# Shaping a nanobody against the thioesterase PaaI

The surface covered by this nanobody combines helices, strands and the N-terminal loop of its target, the acyl-coenzyme A thioesterase PaaI from Sphingorhabdus sp. SMR4y. Hydrophobic side chains lie there among charged and polar ones. None of these binders was made or assayed, so all structures and outcomes are predictions.

Target sequence: MTDTIPDNLAKLIEADQAPLERLGITFVRAEPGIVILAMTVEDSMTNSHGNCHGGFLFALADTAFAYVLADESRPPATLQASISFTSAARLGETVKAMASISRSGRRAGFAEVRLNGADDRLIAHFQGAGIR

Starting nanobody: QVQLQESGGGLVQAGGSLRLSCTVSGRDEFINALGWFRQAAGKGREFVAAMNLVINKAYHTDSVKGRFTISKDSAKNTMYLQMNSLKPEDTAVYYCAHSNRPGGVSDESRYINWGQGTQVTVSS

Computed backbone of the complex, before any changes:
């Protein structure tokens, strides 16, 4: 089987089950310093053009952000985050969010999340700061 | 691609025990859930037991609770179904299956890769 998710992260994920289920978020990788989540764009997430609303992409990225900063400590509360959208994510497309730590200190954590669609097309780039 | 192979099926008398194995191979992203389903002749496929591998929790349908125990050995890439106190109504083809979603483990439609099945026959 794949790598074991650390106990403190598993407890956080267990507490998050309702939002994870609502968004259909799945786990691709969960290792120290790297979290990769996936979400498939469903009808309920799309605008009139069949494109995923940016709010759902933000929620996916923010989830990966929280988990990558939680591997050895409590997850930070999101203080500030921004997202830049570079391509549309379409109905039925699976978006992968790869979070990596930029800087993790005792009071603040910083991480980036890249969101990629089919053929590794860049959908969005997220950066955030969290306060512990 | 994730591939699943069941083993351990066979013929057993009522009251007996069997241990089914499901060996997982192929390219691995993290496997979010693994489940056991069964199909008796002339019936639909029904949920038996599953593990949410993200939070490491097991689930069993009511009719097998206390008799069947799902478990895993991560080092061997294998999921097990220990079946005790077997009854003739447990006679079925048993399938293991993989889901990339951690929740809704009893929902057959969540499972995307299936093994070929192993026959379990319980004689009275």
């Amino acid at each position: 089987m794949t790598d074991t998710i650390p106990d403190n992260l598993a407890k956080l994920i267990e507490a998050d089950q309702a939002p994870l289920e609502r968004l259909g978020i799945t786990f691709v990788r969960a290792e120290p310093g790297i979290v990769i989540l996936a979400m498939t764009v469903e009808d309920s997430m799309t605008n009139s053009h069949g494109n995923c609303h940016g709010g759902f992409l933000f929620a996916l990225a923010d989830t990966a952000f929280a988990y990558v900063l939680a591997d050895e400590s409590r997850p930070p509360a999101t203080l500030q985050a921004s997202i830049s959208f570079t391509s549309a994510a379409r109905l039925g497309e699976t978006v992968k969010a790869m979070a990596s730590i930029s800087r993790s200190g005792r009071r603040a954590g910083f991480a980036e999340v890249r969101l990629n669609g089919a053929d590794d097309r860049l959908i969005a780039h997220f950066q955030g700061a969290g306060i512990r | 691609q994730v591939q699943l192979q069941e083993s351990g099926g066979g013929l057993v008398q009522a009251g007996g025990s069997l241990r089914l194995s499901c060996t997982v191979s192929g390219r691995d992203e993290f496997i979010n859930a693994l489940g056991w389903f069964r199909q008796a002749a002339g019936k639909g496929r029904e949920f038996v037991a599953a593990m949410n591998l993200v939070i490491n929790k097991a689930y069993h349908t009511d009719s097998v609770k206390g008799r069947f125990t799902i478990s895993k050995d991560s080092a061997k890439n294998t999921m097990y179904l220990q079946m005790n106190s077997l009854k003739p109504e447990d006679t079925a083809v048993y399938y293991c299956a993989h889901s990339n979603r951690p929740g809704g483990v009893s929902d057959e439609s969540r499972y995307i890769n299936w093994g070929q099945g192993t026959q379990v026959t319980v004689s009275s």

Numbering runs sequentially along each chain, with no antibody scheme. Each round mutates the best design so far and is judged against it, and only improvements are carried forward. CDR1, CDR2 and CDR3 are the nanobody's binding loops.

## Charged contacts and the target's N-terminus

Q: What does R110D do in CDR3?

A: It is predicted to be deleterious. Binder R110 forms a salt bridge with E21 on a target helix, whereas aspartate finds no lasting partner. Losing that attraction and adding negative charge near an acidic surface probably explains the result.

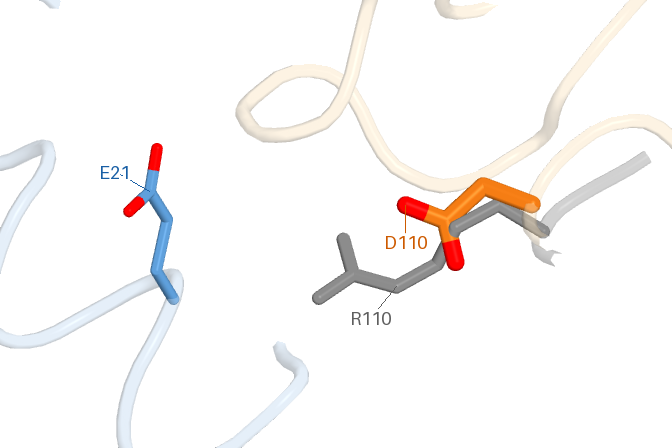
R110D beside target E21, with the old side chain in gray, the new one in orange and the target in blue. The close-ups each come from a single predicted structure, whose polar contacts are dashed; a bond that most other predictions lack is treated as absent in the text.

Q: How does L53E fare in CDR2?

A: The mutation is predicted to be neutral. Leucine rests against target M1, which glutamate only grazes. This contact at the tip of the target chain seems to contribute little.

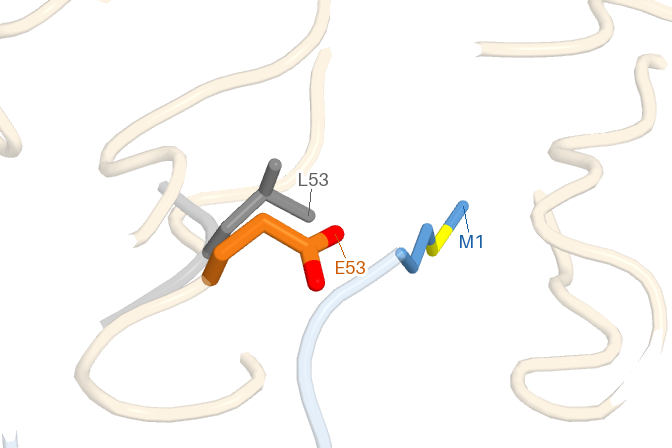
L53E next to target M1.

Q: What happens when E29Q removes a charge from CDR1?

A: E29Q is predicted to be beneficial and is kept. Glutamine preserves the contact with target V28 but gives up the salt bridge to target K96. Meanwhile, binder F30 trades target V28 for target D3. These changes do not readily explain the gain, though they suggest that the salt bridge is dispensable.

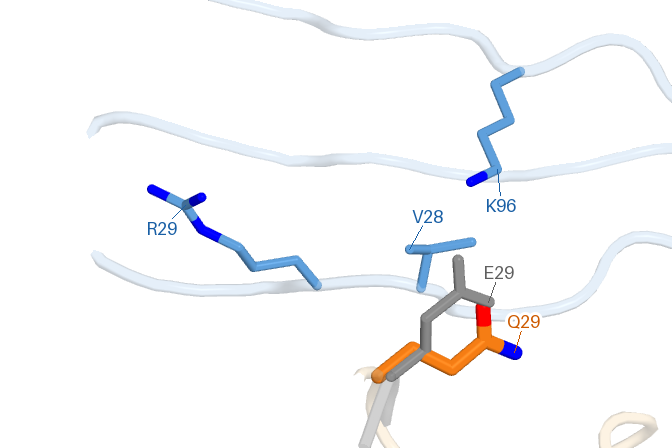
E29Q with target V28, R29 and K96.

Q: And R27M, in the same loop?

A: It is predicted to be tolerated, with no gain, so arginine stays. The salt bridge to target D3 disappears, and methionine makes no persistent contact. A new hydrogen bond from binder N77 to the backbone of target M1 may offset the loss.

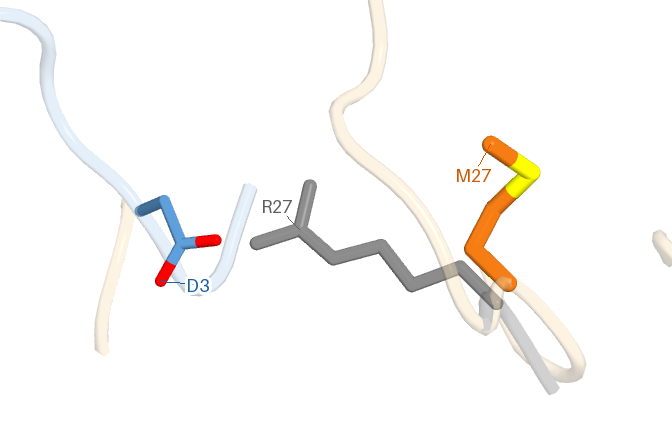
R27M near target D3.

## CDR3 between helix and strand

Q: What comes of P102V in CDR3?

A: It outperforms the best design so far in silico and is carried forward. Proline lies against target F27. With valine, the nanobody shifts, and the residue contacts target L20, I25 and F27 while its backbone hydrogen-bonds to target Q17 and the backbone of target I25.

Unlike proline, valine has a backbone NH to donate, and its branched side chain suits these nonpolar neighbors. Both features plausibly help.

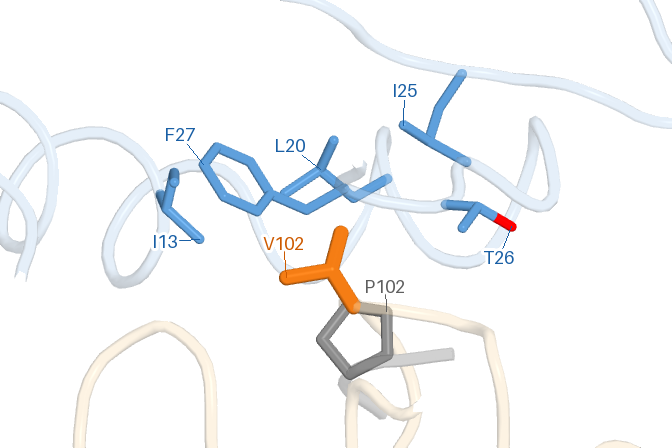
P102V among target I13, L20, I25, T26 and F27.

Q: Next door, what is the effect of G103Y?

A: It is predicted to be severely damaging. Glycine only brushes target Q17, L20, E21 and I25. Tyrosine presses against target Q17 and L20 and hydrogen-bonds to the backbone of target I13, but the nanobody moves, and binder N100 loses its backbone hydrogen bond to target T26. The ring probably needs more room than the site offers.

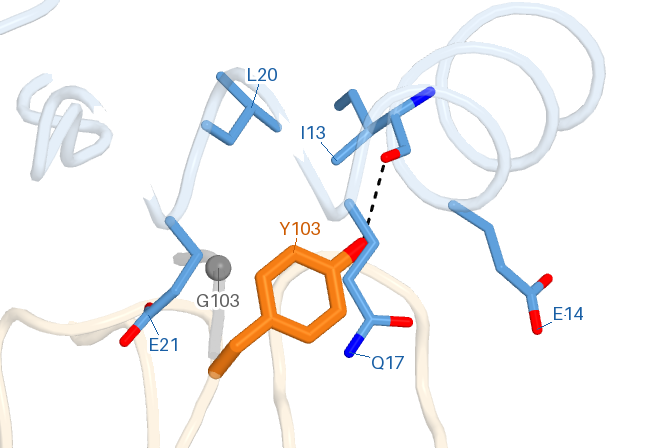
G103Y with target I13, E14, Q17, L20 and E21.

## The isoleucines of CDR1 and CDR2

Q: How does I31M play out in CDR1?

A: This swap is predicted to be neutral and is left behind. Neither side chain stays in contact with the target, and a new contact between binder L34 and target M1 brings no evident benefit.

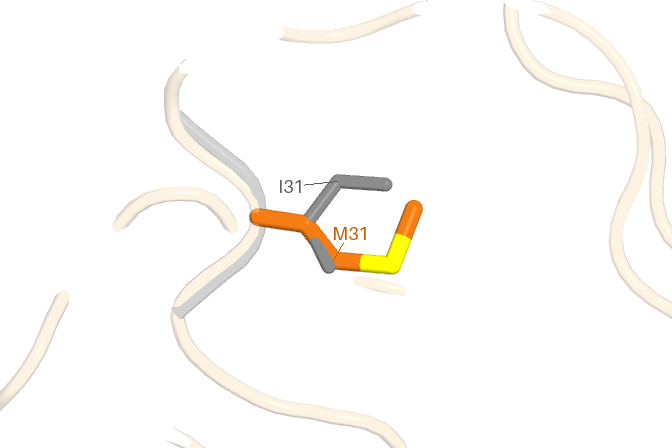
I31M, with no target residue near enough to be drawn.

Q: What about I55L in CDR2?

A: It underperforms by a wide margin in silico. Both isomers touch target A10, I13 and E14, so the local contacts offer no explanation. Elsewhere, binder N32 stops packing against target F27, and binder N100 and V102 lose backbone hydrogen bonds to target T26 and Q17, respectively. Different branching may unsettle the neighboring loops.

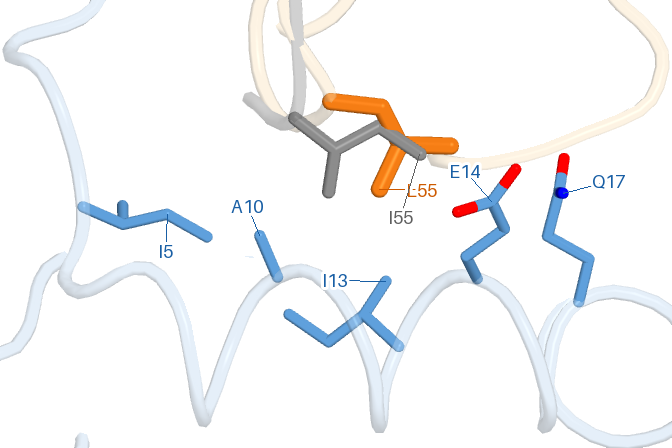
I55L facing target I5, A10, I13, E14 and Q17.

## Around target F27

Q: Back in CDR3, what does V102Y do?

A: It is predicted to be deleterious. Tyrosine keeps the backbone pairing with target I25 and the contacts with target L20 and F27, and it also lies against target I13, Q17 and E21. However, the nanobody repositions, losing the hydrogen bond to target Q17 and a salt bridge that binder R110 now makes with target E42. The added bulk seems to cost more than it earns.

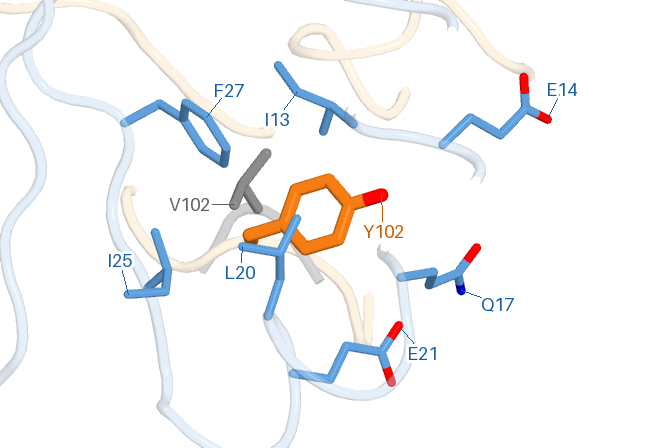
V102Y among target I13, Q17, L20, E21, I25 and F27.

Q: What follows from V54D in CDR2?

A: It is predicted to be highly damaging. Valine sits against target F27, but the aspartate variant cannot be placed reliably, so its contacts are unknown. One likely cause is the cost of stripping water from a charge beside an aromatic ring.

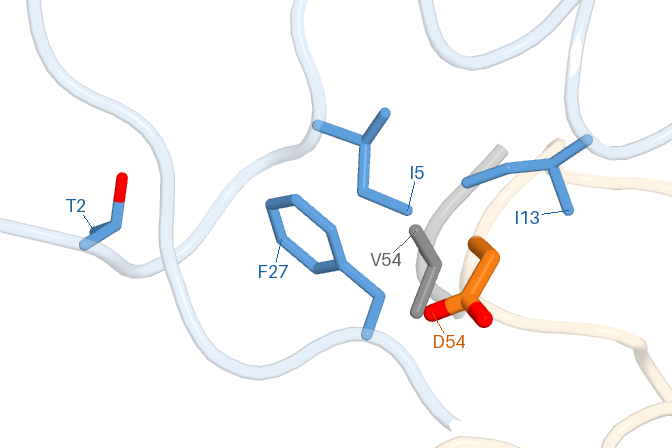
V54D with target T2, I5, I13 and F27.

Q: How does V102S fare in CDR3?

A: Serine greatly underperforms valine in silico. The binding position changes, and serine merely skims target Q17. The packing against target L20, I25 and F27 is gone, as are both backbone hydrogen bonds. Serine also has a backbone NH, so a fitting nonpolar side chain appears necessary to hold the loop in place.

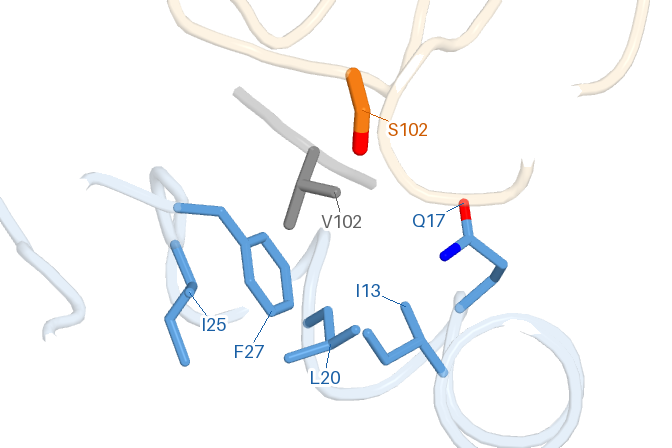
V102S with target I13, Q17, L20, I25 and F27.

## The helix face at target Q17 and E21

Q: What happens with G103I in CDR3?

A: The mutation is predicted to be strongly deleterious. Isoleucine makes firmer contact than glycine with target Q17 and E21, but binder N100 and V102 lose their backbone hydrogen bonds to the target. Its bulk probably props the loop away from the surface.

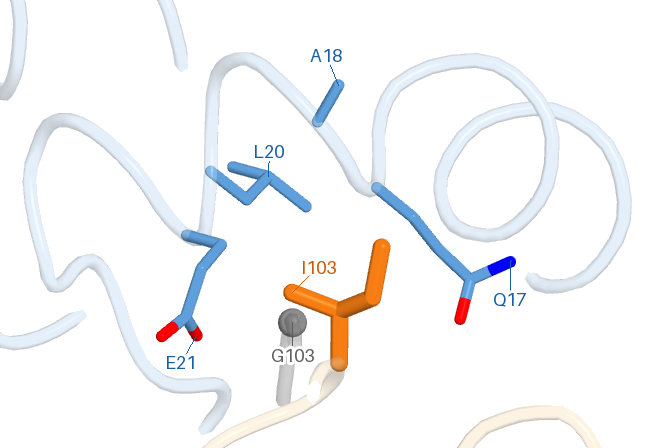
G103I beside target Q17, A18, L20 and E21.

Q: What about the polar, flexible side chain of G103Q?

A: It underperforms heavily in silico. Glutamine leans on target E21 as the nanobody shifts, and binder I55 loses touch with target A10 and I13. Binder R101 gains a salt bridge to target E21, evidently too little to compensate. Size again looks like the obstacle.

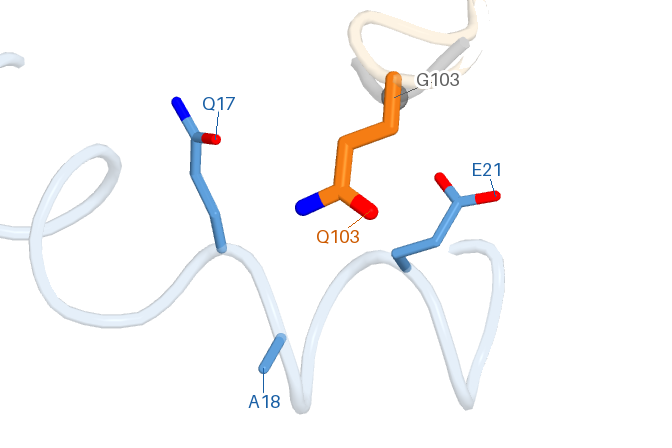
G103Q near target Q17, A18 and E21, with the old binder laid onto the new pose.

Q: And G103A?

A: Alanine is predicted to be advantageous and joins the best design so far. It turns glycine's glancing contacts with target Q17, L20 and E21 into close packing, with no losses elsewhere. A single methyl group apparently fills a space too small for tyrosine, isoleucine or glutamine.

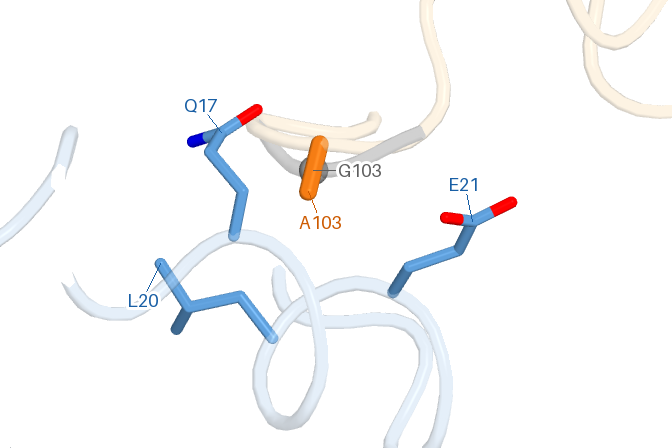
G103A beside target Q17, L20 and E21.

## The CDR2 side of the interface

Q: What is the effect of V54F?

A: It is predicted to be very damaging. Phenylalanine retains valine's contact with target F27 and adds target T2, I5 and R29. The contacts alone do not account for the drop, though a large ring may fit awkwardly here.

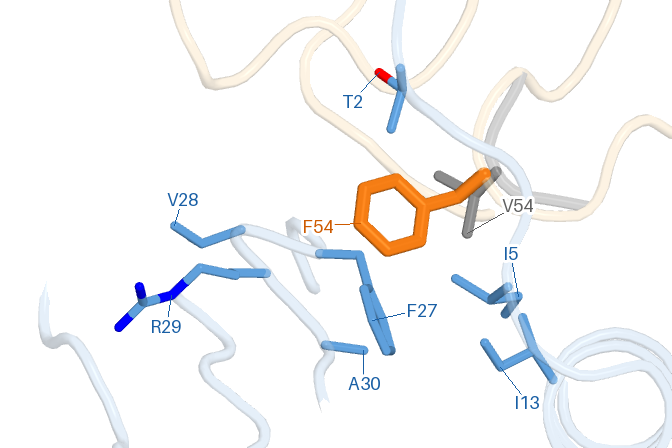
V54F among target T2, I5, I13, F27 and R29.

Q: What does N52R do?

A: It underperforms sharply in silico. Asparagine hardly reaches target Q17, while arginine hydrogen-bonds to it. Binder V102 loses its own backbone bond to that glutamine, suggesting that arginine competes for a partner already in use.

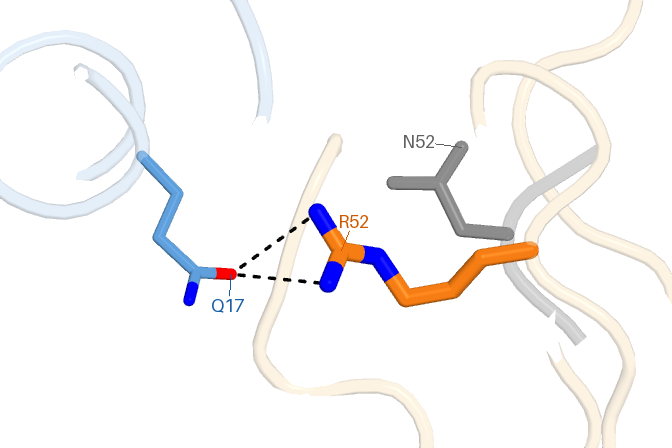
N52R next to target Q17.

## The whole interface

The best design overall carries E29Q, P102V and G103A, and it far outperforms the starting nanobody in silico, with a confidently modelled interface.

Final sequence: QVQLQESGGGLVQAGGSLRLSCTVSGRDQFINALGWFRQAAGKGREFVAAMNLVINKAYHTDSVKGRFTISKDSAKNTMYLQMNSLKPEDTAVYYCAHSNRVAGVSDESRYINWGQGTQVTVSS

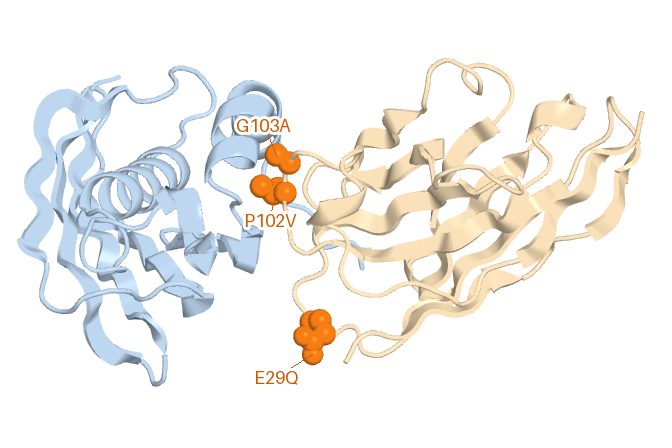
The final complex, with the target in pale blue, the binder in pale orange and the side chains that differ from the start as orange spheres.

The predictions favor compact nonpolar side chains around target L20, I25 and F27. Valine does best of the residues tried at binder position 102, combining packing with backbone hydrogen bonds, and alanine suits position 103 against the helix. In CDR2, they favor keeping binder V54 on target F27, binder I55 on target A10, I13 and E14, and asparagine over arginine at position 52.

Charge appears to matter selectively: arginine is preferred to aspartate at binder position 110, near target glutamates, while the salt bridges from binder positions 27 and 29 look expendable. On the binder, the predictions argue against large side chains at 103, serine or tyrosine at 102, aspartate or phenylalanine at 54, leucine at 55, and extra contacts that come at the expense of CDR3's backbone hydrogen bonds.